# Design review: a minibinder for a DUF3301 domain-containing protein

The target is a DUF3301 domain-containing protein from Oceanospirillales.

Target sequence: MYLDIQSLFFVTLMAFLFYHWWQSQKVKEIALRHTRRHCKELELQLLDDNINLRGFWLRRDDKGQLRIWRSYNFEFSSTGEERYSGRVVTLGRKVTDLHLDPHRLQ

Starting binder: PPEEEEKEENREYKEELRERFEEKRKKMIALTIIVSILEIAILYDYIKKYEPSSKIALLLIIFVAIAIILHILIVIYNTIEDEKYLAEIP

Folding the sequences together gives this model.
Amino acid sequence: MYLDIQSLFFVTLMAFLFYHWWQSQKVKEIALRHTRRHCKELELQLLDDNINLRGFWLRRDDKGQLRIWRSYNFEFSSTGEERYSGRVVTLGRKVTDLHLDPHRLQ
Amino acid sequence: PPEEEEKEENREYKEELRERFEEKRKKMIALTIIVSILEIAILYDYIKKYEPSSKIALLLIIFVAIAIILHILIVIYNTIEDEKYLAEIP
């Protein structure tokens, strides 16, 4: 492996991408657990037991601090035969919004 | 009673989450140490091999120093945010 200036820049960039990825995994885990708990309370089934990152951005929280805003999509079922969509939004580590598309109750 | 069951469930969640955060934090610290050593090694090898001017060498040293400081600050920030989140669990 050549140790030159491109390697220095590449390693630094890769390190920051890894830090971002690690932080995103923590946030995803928190969001997934919150989504799973919410679906359980409403007697809905979270399909695939997973959420998918839709987008991210920088937003300010209640105290004006800059946080990474993340939006996740998930699918759930009320009767086991339909797939409905939902969205969970985080700001930093906190879930700020959880939306379920209109769905059949029971 | 439902209040006792909810409190116990939250305590179990909090403890499980703390263990996960600590495991990830240890891995981040190990990654930071490895990356910092690698950045220093690459900088040293480049300077010794190509013998750049003192101005260029100083800029590269400053870049590496800033990068290492940012790596450390990111780990500290994540640790603080993890502890804040754990403290807010009811």
């Amino acid at each position: 492996m050549y140790l030159d200036i491109q390697s220095l820049f590449f390693v630094t960039l890769m390190a920051f991408l890894f830090y971002h990825w690690w932080q995103s995994q923590k946030v995803k885990e928190i969001a997934l657990r919150h989504t799973r708990r919410h679906c359980k309370e409403l007697e809905l089934q979270l399909l695939d037991d997973n959420i998918n990152l839709r987008g991210f951005w920088l937003r300010r929280d209640d105290k004006g601090q800059l946080r990474i805003w993340r939006s996740y999509n998930f699918e759930f079922s009320s009767t086991g035969e339909e797939r409905y969509s939902g969205r969970v939004v985080t700001l930093g580590r906190k879930v700020t919004d959880l939306h379920l598309d209109p769905h059949r109750l029971q | 009673p439902p209040e006792e069951e909810e409190k116990e469930e939250n305590r179990e969640y909090k403890e499980e989450l703390r263990e996960r955060f600590e495991e990830k934090r240890k891995k981040m610290i190990a990654l930071t140490i490895i990356v910092s050593i690698l950045e220093i090694a690459i900088l040293y090898d480049y300077i010794k091999k190509y013998e750049p001017s003192s101005k260029i060498a100083l800029l590269l040293i400053i870049f590496v120093a800033i990068a290492i400081i940012l790596h450390i600050l990111i780990v500290i920030y994540n640790t603080i945010e993890d502890e804040k989140y754990l403290a807010e669990i009811p």

Nothing here has been measured in an assay: all structures and effects on binding are a model's predictions.

## 1. Histidine in place of Ala67

The first mutant tries histidine in place of Ala67, in the binder's second helix, and predicted binding drops sharply. Ala67 only grazes the target's Thr12 and Phe16, and with histidine the model cannot place the binder with confidence. A likely reading is that the space fits a methyl group but not a polar ring. The starting design remains the current lead.

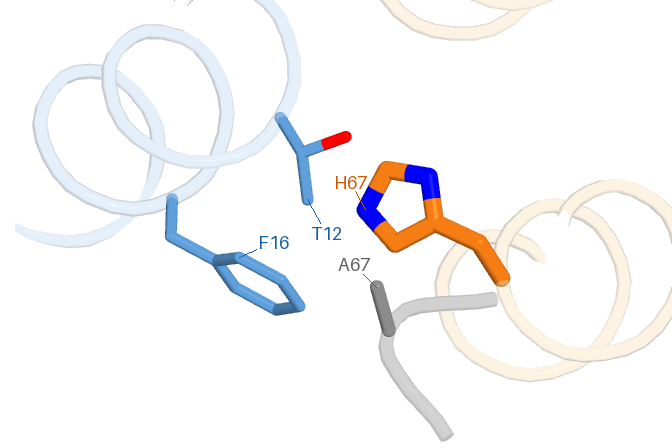
Histidine in place of binder Ala67 near target Thr12 and Phe16, with the old side chain gray, the new one orange and the target's residues blue. The close-ups each come from a single predicted structure, whose polar contacts are dashed; the text follows the consensus of the predictions, so the two can differ.

## 2. Glutamate in place of Val35

For the binder carrying glutamate in place of Val35, in the first helix, predicted association is weaker than for the current lead. Valine rests against the target's Ala15, whereas the mutant has no reliable bound arrangement. A carboxylate is costly to strip of water, and this nonpolar patch probably offers nothing in return. Val35 stays.

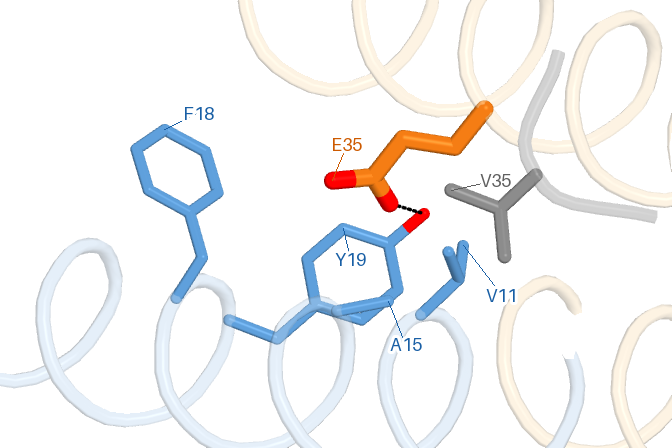
Glutamate in place of binder Val35, with target Val11, Ala15, Phe18 and Tyr19.

## 3. Asparagine in place of Ile42

The mutant with asparagine in place of Ile42, in the first helix, is classed as strongly affinity-reducing by the model. Isoleucine lies against the target's Leu3, Ser7 and Leu8, and with asparagine no convincing complex emerges. The short, polar amide seems a poor substitute for hydrocarbon beside those leucines, and the change is dropped.

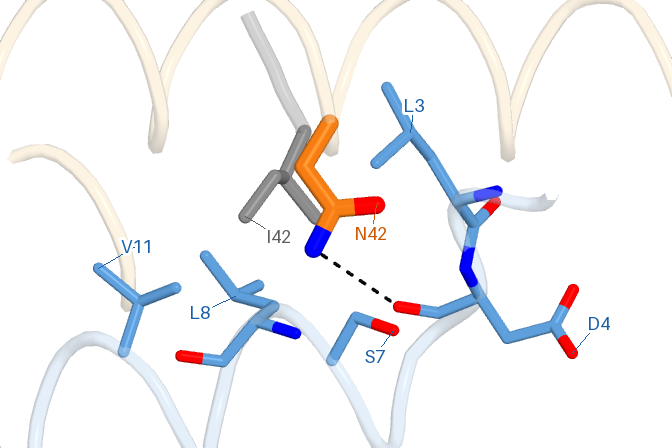
Asparagine in place of binder Ile42, with target Leu3, Asp4, Ser7, Leu8 and Val11.

## 4. Alanine in place of Leu60

Looking at alanine in place of Leu60, in the second helix, the predicted binding verdict is neutral. Leucine meets the target's Ile5, while the shorter alanine keeps no lasting contact. This particular hydrophobic contact appears dispensable. The current lead keeps Leu60.

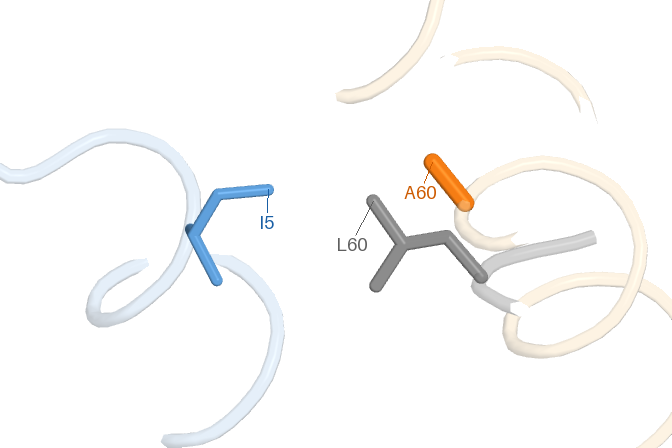
Alanine in place of binder Leu60, with target Ile5.

## 5. Leucine in place of Ile42, isoleucine in place of Tyr85

Leucine in place of Ile42, together with isoleucine in place of Tyr85, is predicted to weaken binding. In the current lead, Ile42 covers the target's Leu3, Ser7 and Leu8, and Tyr85, late in the second helix, leans on the target's Ile30 and Arg93. The mutant's placement is too uncertain to show new contacts. Altered branching at 42 or the loss of a broad ring at 85 could loosen the fit, but the effects cannot be separated. Neither change is kept.

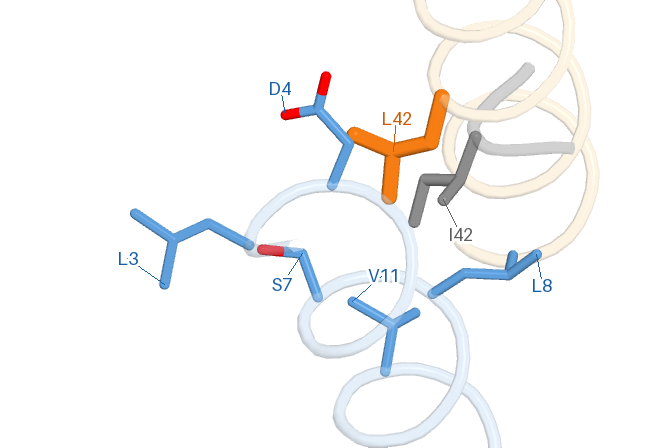
Leucine in place of binder Ile42, with target Leu3, Asp4, Ser7, Leu8 and Val11.

## 6. Asparagine in place of Asp45

As I read the prediction, asparagine in place of Asp45 is a non-event for binding. This first-helix aspartate just brushes the target's Leu3, and asparagine has no regular partner. Elsewhere, binder Phe63 picks up target Phe9 while binder Ile42 loses target Leu3. The charge at this marginal position seems to matter little, and Asp45 stays.

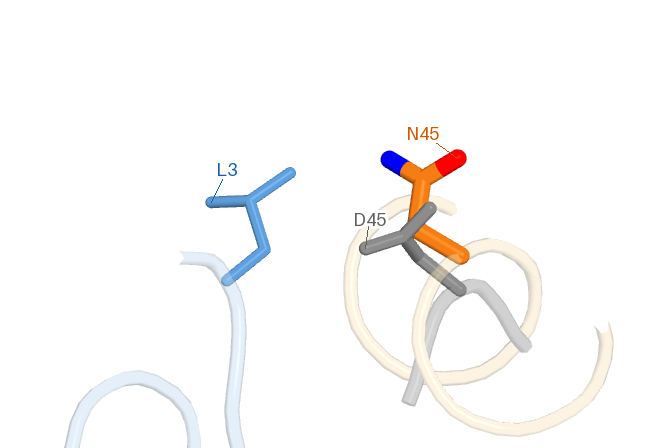
Asparagine in place of binder Asp45, with target Leu3.

## 7. Tyrosine in place of Phe63

With tyrosine in place of Phe63, in the second helix, binding rises according to the model. Phenylalanine touches the target's Leu8. Tyrosine keeps that contact, extends to the target's Phe9 and Thr12, and hydrogen-bonds to Thr12. The gain plausibly comes from preserving the ring while pairing its new hydroxyl with a polar group in an otherwise greasy stretch.

Farther away, binder Phe21 and Lys24 gain contact with target Ile30 and Gln25 respectively, and binder Ile42 loses target Leu3. This mutant becomes the current lead.

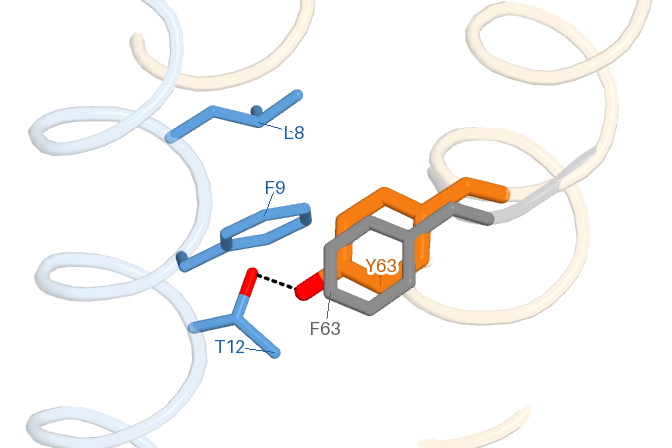
Tyrosine in place of binder Phe63, with target Leu8, Phe9 and Thr12.

## 8. Leucine in place of Glu6, asparagine in place of Glu9

For the binder carrying leucine in place of Glu6 and asparagine in place of Glu9, modelled association is disfavored relative to the current lead. Early in the first helix, Glu6 forms a salt bridge with the target's Arg37, and Glu9 skims the target's Arg33. Neither replacement holds a contact.

Packing shifts as well: binder Lys24 trades target Gln25 and Lys26 for Trp22, binder Leu31 loses target Tyr19, and binder Ile42 regains target Leu3. Removing negative charge near the arginines may explain the loss, though neither change is tested alone. Both glutamates stay.

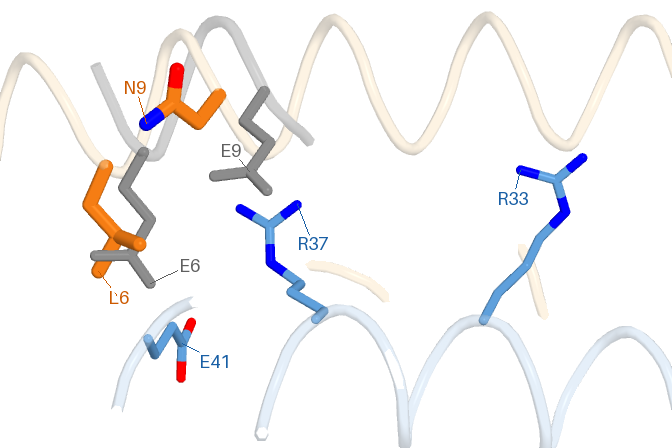
Leucine in place of binder Glu6 and asparagine in place of binder Glu9, with target Arg33, Arg37 and Glu41.

## 9. Phenylalanine in place of Lys24

The model classes phenylalanine in place of Lys24, midway along the first helix, as affinity-enhancing. Lysine lies along the target's Gln25 and Lys26 and forms a salt bridge with its Glu29. Phenylalanine gives up the bridge, keeps the packing and adds the target's Trp22, while binder Arg20 settles against target Glu29.

The site apparently values a ring beside the tryptophan more than the lost ion pair. Removing a positive charge near target Lys26 may also help. Phe24 joins Tyr63 in the current lead.

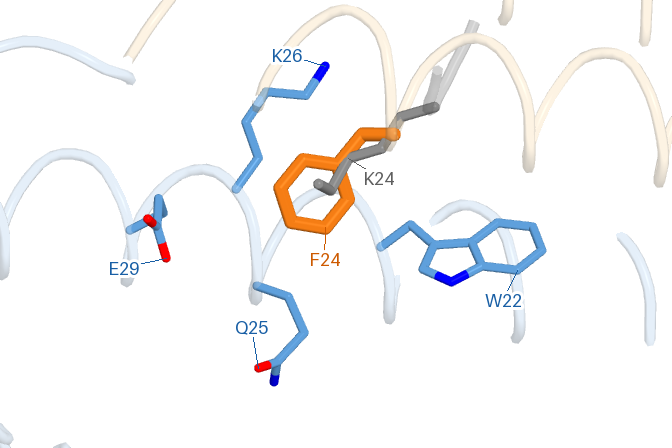
Phenylalanine in place of binder Lys24, with target Trp22, Gln25, Lys26 and Glu29.

## 10. Glycine in place of Pro1, phenylalanine in place of Leu31

For glycine in place of Pro1 with phenylalanine in place of Leu31, the computed binding verdict is favorable. Position 1, at the binder's tip, has no sustained target contact in either form. Leu31, in the first helix, touches the target's Ala15, Phe18, Tyr19 and Trp22, and phenylalanine retains all but Trp22. Binder Phe24 gains a backbone hydrogen bond with target Trp22 and contact with target Glu29, and binder Arg20 now rests on target Arg33.

An aromatic ring among aromatic neighbors is a plausible benefit, but this mutant does not isolate it from the glycine. Both changes enter the current lead.

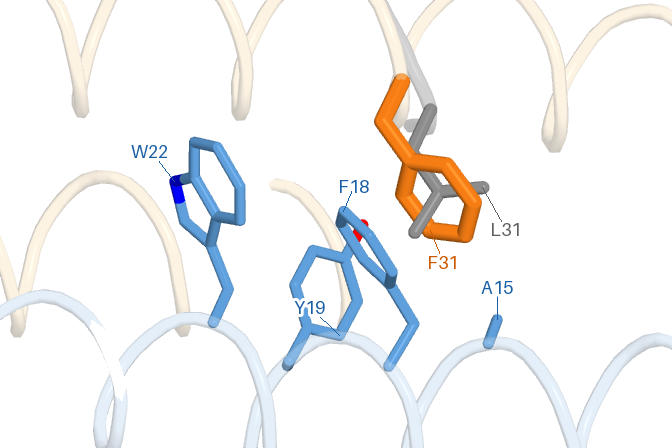
Phenylalanine in place of binder Leu31, with target Ala15, Phe18, Tyr19 and Trp22.

## 11. Isoleucine in place of Met28

Isoleucine in place of Met28, in the binder's first helix, is expected to leave binding about as it is. Methionine sits against the target's Tyr19 and Trp22, and isoleucine adds its Phe18. However, binder Arg20 loses its packing with target Arg33, binder Val35 leaves target Ala15, and binder Glu39 loses its hydrogen bond to target Thr12. The gain and losses may cancel. Met28 stays.

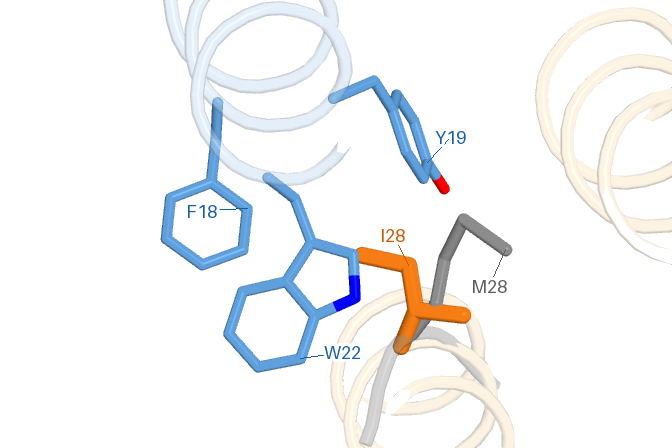
Isoleucine in place of binder Met28, with target Phe18, Tyr19 and Trp22.

## 12. Tyrosine in place of Ile42, serine in place of Asn78

The way I see it, tyrosine in place of Ile42 with serine in place of Asn78 makes little difference to predicted binding. Ile42 now contacts the target's Leu8 and Val11, whereas tyrosine covers its Leu3, Ser7 and Leu8. In the second helix, serine preserves the hydrogen bonding of Asn78 to target Arg93 and also bonds to target Gln23 and Lys26. Position 42 seems able to house a large ring, although one change could be masking the other's cost. Neither is adopted.

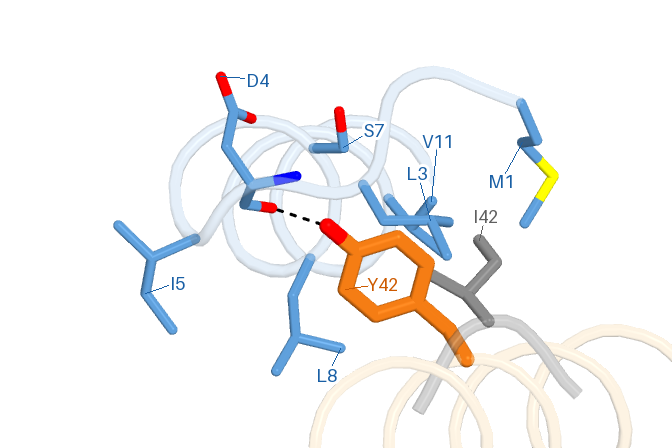
Tyrosine in place of binder Ile42, with target residues including Leu3, Ser7, Leu8 and Val11.

## 13. Glycine in place of Leu70, aspartate in place of Glu81

This mutant tries glycine in place of Leu70 and aspartate in place of Glu81, both in the second helix, and modelled binding drops. Glycine forfeits the leucine's contact with target Phe16. The shorter aspartate lacks the glutamate's salt bridge to target Arg67 and lies against target Arg93.

Backbone hydrogen bonds from binder Phe24 to target Trp22 and binder Asn78 to target Arg93 disappear. Phe24 also leaves target Glu29, though binder Phe31 gains target Trp22. Lost packing, lost charge pairing and glycine's tendency to loosen helices could all contribute. The current lead is unchanged.

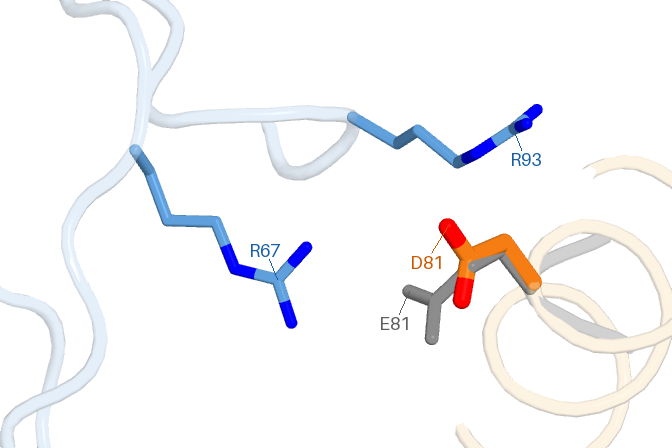
Aspartate in place of binder Glu81, with target Arg67 and Arg93.

## 14. Methionine in place of Val35

For the binder carrying methionine in place of Val35, predicted association is less favorable than for the current lead. Methionine keeps valine's contact with target Ala15 and reaches target Val11, and binder Phe31 gains target Trp22. Yet binder Glu39 now touches target Thr12 without hydrogen-bonding to it, and binder Phe24 loses its backbone hydrogen bond with target Trp22. Since glutamate also fares poorly here, the site probably prefers a compact nonpolar residue to a long one. Val35 stays.

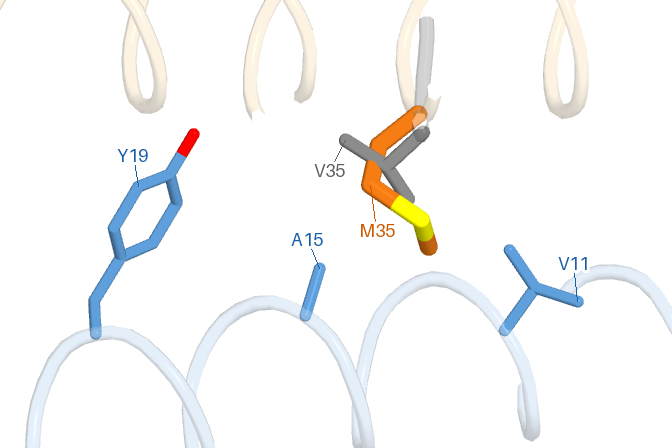
Methionine in place of binder Val35, with target Val11, Ala15 and Tyr19.

## 15. Glutamine in place of Tyr13, glutamate in place of Phe24

The mutant with glutamine in place of Tyr13 and glutamate in place of Phe24 is predicted to be affinity-reducing. Tyr13, in the first helix, lies against the target's Arg33 and Arg37, which glutamine scarcely reaches. Glutamate at 24 forms a salt bridge with target Lys26, but sacrifices the ring's packing and the backbone bond with target Trp22, and sits near the like-charged target Glu29.

Binder Glu16 loses its salt bridge to target Arg33, binder Arg20 its packing there, and binder Lys27 its contact with target Trp22. New contacts from binder Met28, Lys49 and Tyr77 to target Phe18, Tyr2 and Arg67, respectively, apparently do not compensate. Either missing ring could be responsible, and neither change is kept.

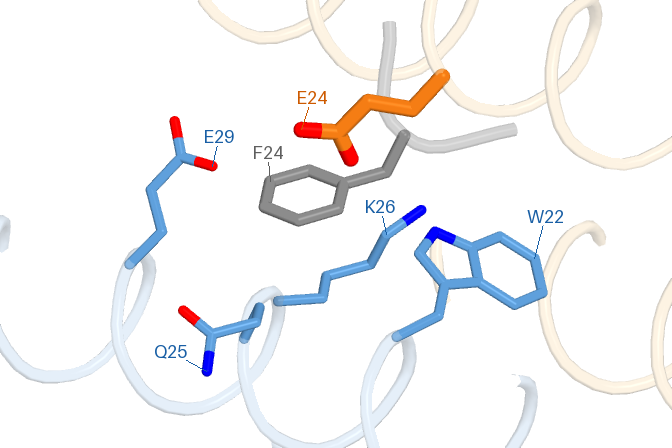
Glutamate in place of binder Phe24, with target Trp22, Gln25, Lys26 and Glu29.

## 16. Tyrosine in place of Asn78

Looking at tyrosine in place of Asn78, the model's binding verdict is neutral. Asparagine's hydrogen bonding to target Arg93 gives way to packing against target Gln23. Binder Glu81 gains a salt bridge with that arginine, which may make up the difference. Asn78 stays.

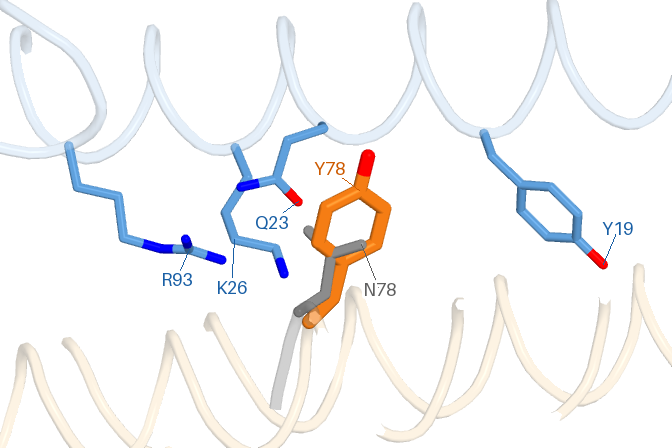
Tyrosine in place of binder Asn78, with target Tyr19, Gln23, Lys26 and Arg93.

## The resulting design

The best design is mutant 10, which differs from the start by Gly1, Phe24, Phe31 and Tyr63. It is predicted to bind far better than the starting binder, and its interface is modelled with confidence.

Final binder: GPEEEEKEENREYKEELRERFEEFRKKMIAFTIIVSILEIAILYDYIKKYEPSSKIALLLIIYVAIAIILHILIVIYNTIEDEKYLAEIP

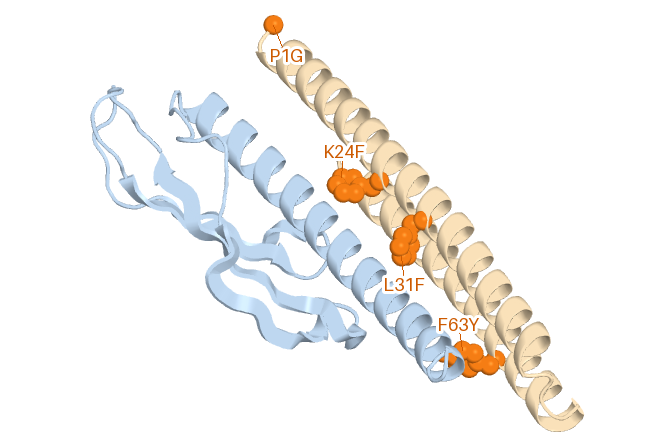
The whole final complex, with the target pale blue, the binder pale orange and side chains that differ from the start as orange spheres.

## What this target wants from a binder

The predictions favor a largely hydrophobic binder face running along the target from Leu8 to Trp22. The clearest gains are phenylalanine at binder position 24, beside target Trp22, and tyrosine at 63, hydrogen-bonded to target Thr12. Phenylalanine at 31 also fits, though its benefit is seen only together with Gly1.

Around these rings, the model favors compact valine at binder position 35 and a sizeable hydrophobic residue at 42, where isoleucine is the safest choice. It accepts methionine or isoleucine at 28, and tolerates the changes tried at 45, 60 and 78.

Toward the target's Arg33, Arg37, Arg67 and Arg93, the predictions favor acidic and aromatic partners: binder Glu6, Glu9, Tyr13, Glu81 and Tyr85. Support for these, and for binder Leu70 against target Phe16, comes only from paired changes.

The single changes to avoid, on these predictions, are histidine at binder position 67, asparagine at 42 and long side chains at 35, even one that touches more of the target.